Engineer: The target is a TIGR02301 family protein: MRYPFLMAGLLLIAAPAQAADDHTRSTYVTIVLQAFAAKVQCPNTDVAYQDLVQRAQQMQLPDGTTEQVRKAIAWMHTGGKMGEKQADDVMAEVAVATQMTDLDQRRLGMSNWCEKQKTSLAGLIRSKGG

The starting binder is a nanobody: QVQLVESGGGLVQAGGSLRLSCAASGFVVKYFNVGWYRQAPGKQRELVAAIASGGDTKYGDSVKGRFTISRGNAKNTVYLQMNSLSVEDTAVYYCARLLLSIDDLTSGDELNYWGQGTQVTVSS

Predicted complex (target, then binder):
Amino acid sequence: MRYPFLMAGLLLIAAPAQAADDHTRSTYVTIVLQAFAAKVQCPNTDVAYQDLVQRAQQMQLPDGTTEQVRKAIAWMHTGGKMGEKQADDVMAEVAVATQMTDLDQRRLGMSNWCEKQKTSLAGLIRSKGG
Amino acid sequence: QVQLVESGGGLVQAGGSLRLSCAASGFVVKYFNVGWYRQAPGKQRELVAAIASGGDTKYGDSVKGRFTISRGNAKNTVYLQMNSLSVEDTAVYYCARLLLSIDDLTSGDELNYWGQGTQVTVSS
Repeated sequence: MRYPFLMAGLLLIAAPAQAADDHTRSTYVTIVLQAFAAKVQCPNTDVAYQDLVQRAQQMQLPDGTTEQVRKAIAWMHTGGKMGEKQADDVMAEVAVATQMTDLDQRRLGMSNWCEKQKTSLAGLIRSKGG
Repeated sequence: QVQLVESGGGLVQAGGSLRLSCAASGFVVKYFNVGWYRQAPGKQRELVAAIASGGDTKYGDSVKGRFTISRGNAKNTVYLQMNSLSVEDTAVYYCARLLLSIDDLTSGDELNYWGQGTQVTVSS
């Protein structure tokens, strides 16, 4: 009965759940994509960019992840005219997020989808003005 | 926004060949599933060919060995090469950006993004 065994058998188990979540970046990509989609497609809506940066930090994503994802989204959605192509795994995550968002918008309708984002993206989008 | 524009349809004699093009905008074809469907008068729309983002392909049983789907990533275009055409290939051909895996194309096709279609007519 050694202390190392107790630490290893602390339940063993092990890996901290948040460190083992291999969906963390793909979840963040979806958040960023939906925030920018709301800015473009919903009335009177802007992105709280610094709050997106803070969210990436809270999710323990590398510094610069927000800018990387923004460039990838712009590149994907303009056919390469804007933004900057990122590594294929990031681009694939952007594509998945794009399809999920397209599906949600078509199932809910744009008006209902925009209302949903006010709750689901609270603190990450805001009214433009007034 | 997402737009798909088919071209290359027309009249062709049986035994001939034709190449269809689907020019895409608003997305990059390399990262999405894209397919060709066709609909003859009085028939249901049917899968002709699909290509997944990873490059895997799927073909309808009636076109295997005769048709080839491919991507021109530099031109953001998807192609359908049709060889050994017969009268049974006469249909309107539609390009689609698919929202489902190419392994599960039996549902949700009304949710796809569709092009306007291009007519292919095969004469005997």

Which site are we looking at?

Analyst: A mostly helical surface, including target W75, M76 and the stretch from D88 to R106. Numbering is sequential along each chain, with no antibody scheme. All structures and effects on binding here are a model's predictions, not measurements.

Engineer: Does the substitution F32V, in CDR1, make this a weaker binder?

Analyst: Yes, it is predicted to be weaker. Valine replaces an aromatic ring with a small branched group, but neither design docks reliably, so contacts cannot explain the result.

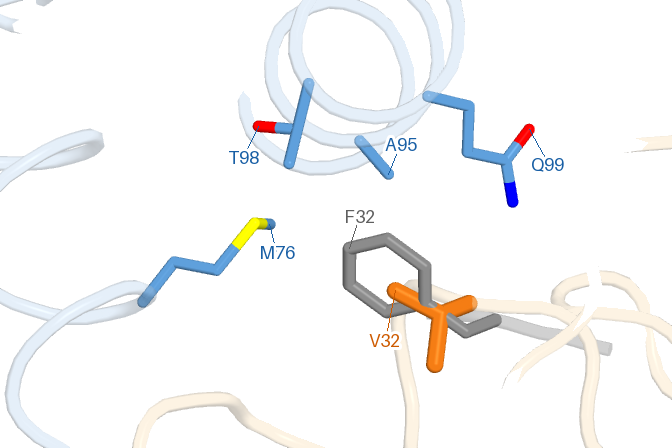
F32V near target M76, A95, T98 and Q99, with the old side chain gray, the new one orange and target residues blue. Dashes in these pictures mark polar contacts in a single prediction; the text counts only contacts that most of the models share.

Engineer: Does F32L favor or disfavor binding?

Analyst: It disfavors predicted binding, again without a dependable pose. Both aliphatic replacements fall short, suggesting that the ring matters. The parent sequence, meaning the best design so far, is still the original.

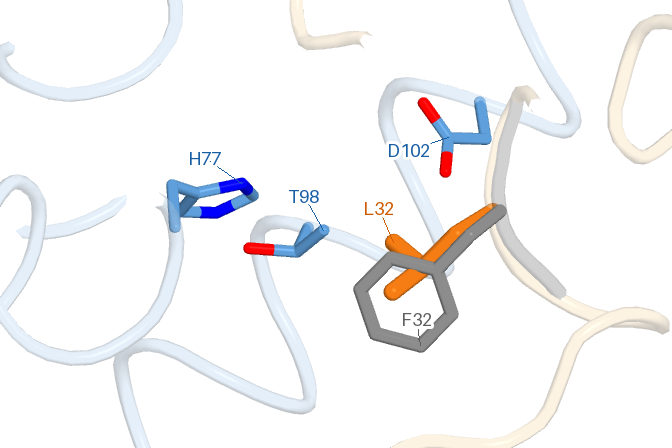
F32L near target H77, T98 and D102, with the old binder laid onto the new pose.

Engineer: With Y31R in CDR1 and R97Y in CDR3, should we expect improvement?

Analyst: No, expect a decline. The variant swaps an aromatic ring and a positive charge between loops. Its placement remains uncertain, leaving the cause open.

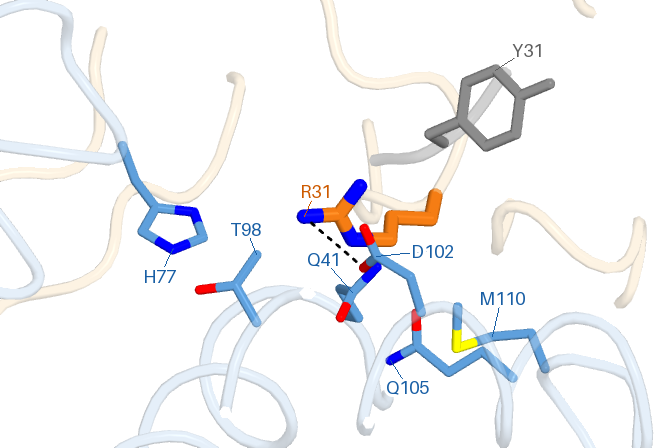
Y31R near target H77, T98, D102 and Q105, with the old binder laid onto the new pose.

Engineer: Gain, loss or no change from N112H with Y113F, in CDR3?

Analyst: A predicted gain, and a credible pose emerges. Binder H112 makes a backbone hydrogen bond to target R106, while F113 rests against target D102 and R106. Dropping the hydroxyl may help the ring settle there, though neither substitution is tested alone. This becomes the parent sequence.

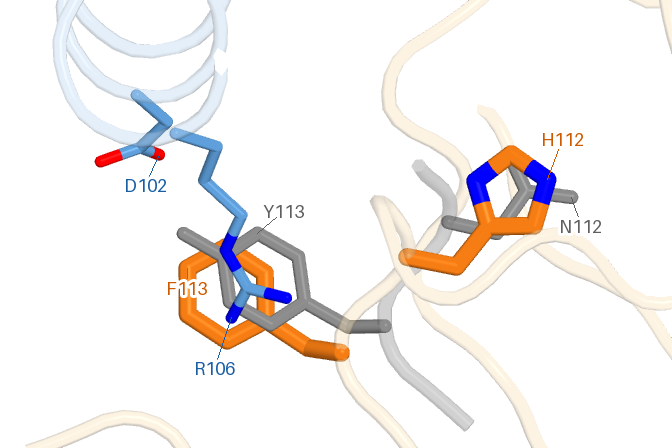
N112H and Y113F with target D102 and R106.

Engineer: What's the outcome of S53F in CDR2, plus S107P, E110D and F113Y in CDR3?

Analyst: A large predicted reduction, with no reliable docking. In the parent sequence, S53 and S107 have no stable contacts, E110's backbone bonds to target R106, and F113 lies against target D102 and R106. The restored hydroxyl or a proline-stiffened loop could be responsible, but so could the other changes.

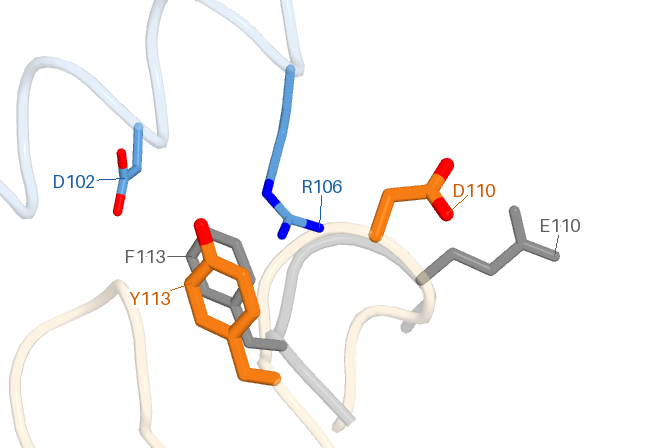
F113Y and E110D with target D102 and R106.

Engineer: Is the binder weaker with F32Y plus L98G, L99V and L111F in CDR3?

Analyst: Yes, far weaker in the prediction, and the pose becomes uncertain. Binder F32 normally nestles among target M76, A95, T98 and Q99, where a hydroxyl may fit poorly. The leucines also engage the target: L99 packs against Q99, and the backbones of L98 and L111 bond to Q99 and R106 respectively. The blame cannot be divided.

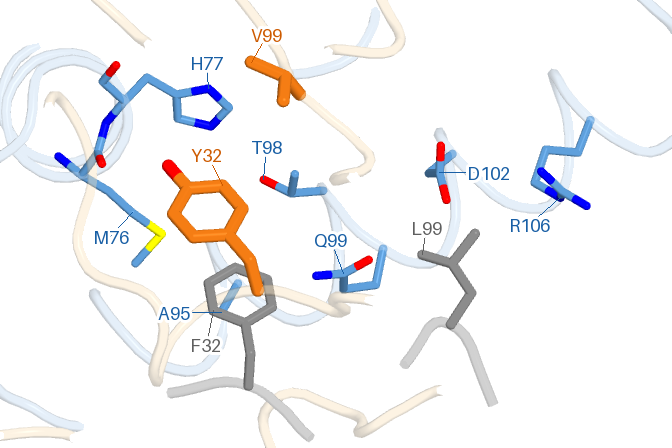
F32Y and L99V with target M76, A95, T98, Q99, D102 and R106.

Engineer: Does L111D favor or disfavor binding?

Analyst: It favors predicted binding. Leucine bonds to target R106 through its backbone, whereas aspartate lies against that arginine and forms a salt bridge. Charge pairing plausibly outweighs the lost contact between binder Y31 and target W75. D111 joins the parent sequence.

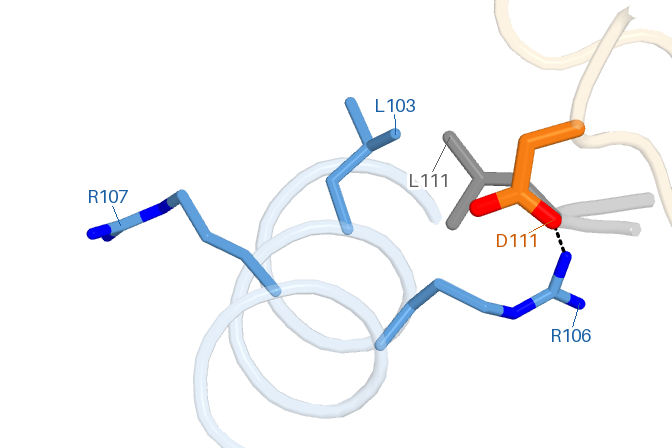
L111D with target L103, R106 and R107.

Engineer: Should we expect S53R with L98H to improve it?

Analyst: No, expect a decline. Binder R53 only grazes target A92, and H98 keeps the backbone bond to target Q99. CDR1 gains packing, but binder D111 loses its salt bridge and L99 loses target L103, which may cost more.

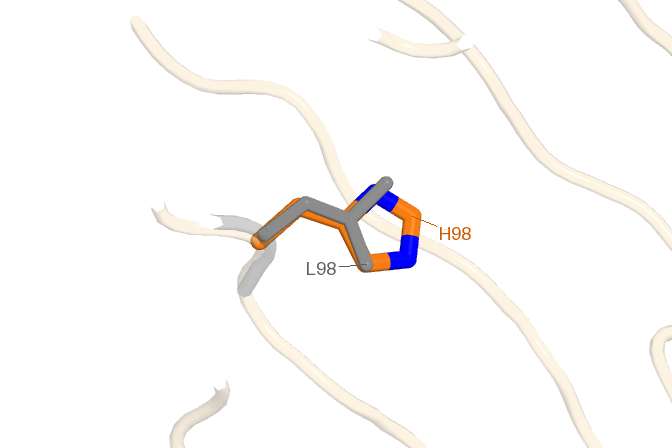
L98H, with no target residue close enough to be drawn.

Engineer: Gain, loss or no change from Y31I, F32V, L98Y and F113V?

Analyst: A large predicted loss, with no trustworthy pose. The parent's Y31 packs against target M76 and M91 and hydrogen-bonds to D88, a bond isoleucine's side chain cannot make. The contacting rings of F32 and F113 go too, while position 98 grows bulkier. Lost aromatic packing is a plausible cause.

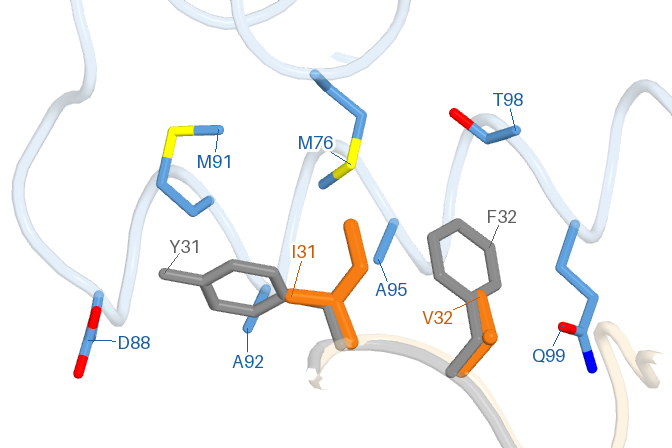
Y31I and F32V laid onto the earlier design's pose, near target M76, D88, M91 and A95.

Engineer: What's the outcome of L100G with E110D, both in CDR3?

Analyst: A predicted reduction. Glycine gives up leucine's faint contact with target Q99, and D110 merely brushes target R106. Binder D111 trades R106 for target L103 and a salt bridge to R107, perhaps a poorer arrangement, although Y31 regains target W75. The parent sequence stands.

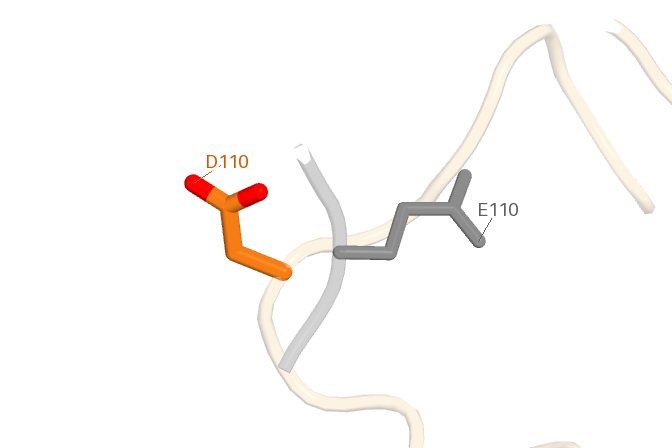
E110D, with no target residue close enough to be drawn.

Engineer: Does K30R in CDR1, with S53R, L98H and L100G, make a weaker binder?

Analyst: Not weaker; predicted to be far stronger, in fact. Unlike serine, binder R53 hydrogen-bonds to the backbone of target A92. The backbones of H98 and now G100 bond to target Q99. Binder V28, Y31 and L99 gain packing against target G79, W75 and D102 respectively. R30 only skims target D88, giving up lysine's salt bridge but also its closeness to the like-charged target K85.

Three of these substitutions appear in losing variants, so their effects seem to depend on their partners. All four enter the parent sequence.

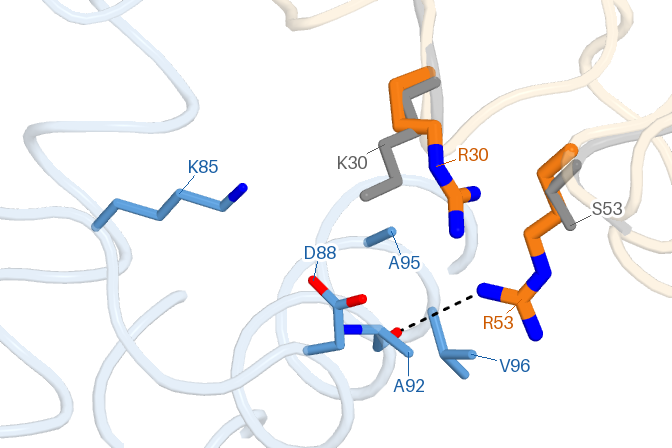
K30R and S53R with target K85, D88, A92, A95 and V96.

Engineer: Does the reversal G100L favor or disfavor binding?

Analyst: It strongly disfavors predicted binding. The backbone bond from position 100 to target Q99 disappears, binder L99 loses target L103 and R106, and binder I102 loses target A95. Glycine therefore matters in this background, probably by allowing a loop shape that fits the helix.

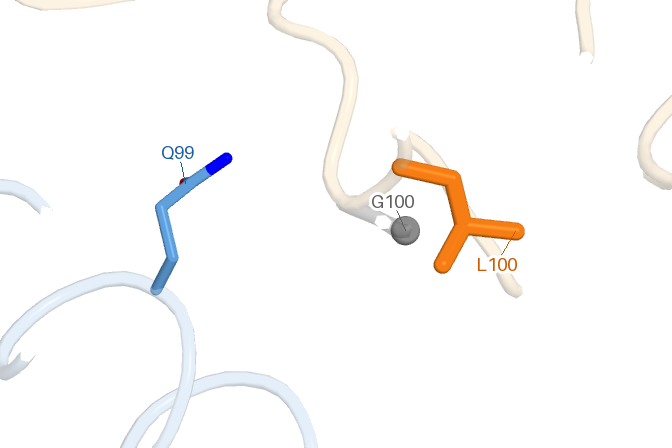
G100L with target Q99.

Engineer: If we introduce R53S and F113Y, should the binder improve?

Analyst: No, expect a steep decline. Binder Y113 still meets target D102, but serine loses the bond to target A92. Binder L99, G100 and I102 also lose their respective contacts with target D102, Q99 and A95. That points toward position 53 without clearing the tyrosine.

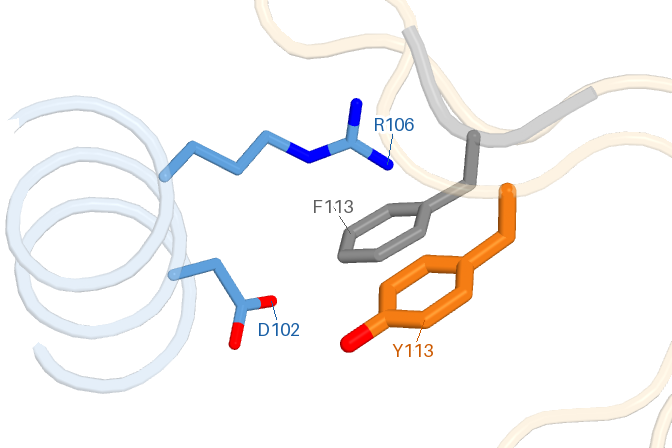
F113Y with target D102 and R106.

Engineer: Gain, loss or no change from R53P?

Analyst: A large predicted loss. Proline cannot donate the bond to target A92, and the same CDR3 contacts vanish, despite extra packing by binder F32 and F113. Arginine's long reach may help seat CDR3, though proline could also distort CDR2.

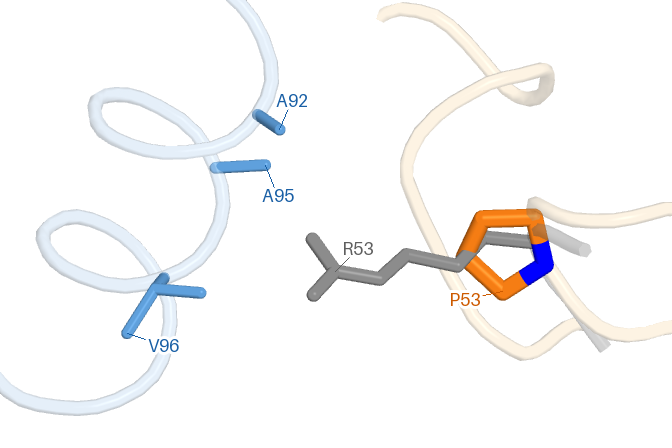
R53P with target A92, A95 and V96.

Engineer: What's the outcome of G26I, in CDR1?

Analyst: A large predicted reduction. Glycine lightly touches target M76 and H77, and with isoleucine the binder has no settled placement. There may be no room for a side chain, or the loop may need glycine's flexibility.

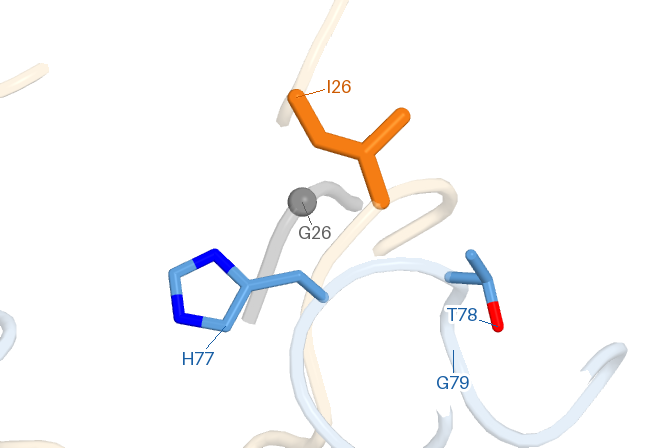
G26I with target H77, T78 and G79.

Engineer: Which design is best overall?

Analyst: The one carrying K30R, S53R, L98H, L100G, L111D, N112H and Y113F. It has a confidently modelled interface and is predicted to bind far better than the start: QVQLVESGGGLVQAGGSLRLSCAASGFVVRYFNVGWYRQAPGKQRELVAAIARGGDTKYGDSVKGRFTISRGNAKNTVYLQMNSLSVEDTAVYYCARHLGSIDDLTSGDEDHFWGQGTQVTVSS

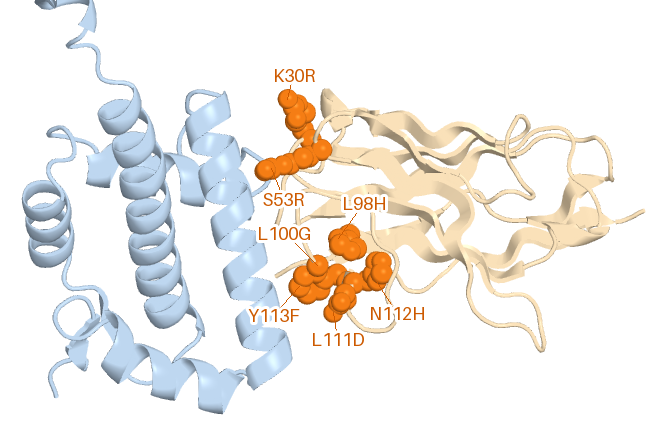
The final complex, with the target pale blue, the binder pale orange and side chains that differ from the start as orange spheres.

Engineer: What does this target want from a binder?

Analyst: The predictions favor hydrophobic packing from CDR1, with V28 and aromatic Y31 and F32 gathered around target M76. They favor arginine at binder 53, reaching the backbone of target A92, together with glycine at 100. Target Q99 hydrogen-bonds with binder R97 and the backbones of H98 and G100. R97 also pairs with target D102, while binder L99, I102 and F113 supply nonpolar packing along the helix.

Aspartate is favored over leucine at binder 111, although its salt bridge is not among the final design's main contacts. The separate benefits of R30, H98, H112 and F113 remain unresolved. The predictions argue against bulk at 26, aliphatic replacements at 32 and, once the loops are seated, serine or proline at 53 or leucine at 100.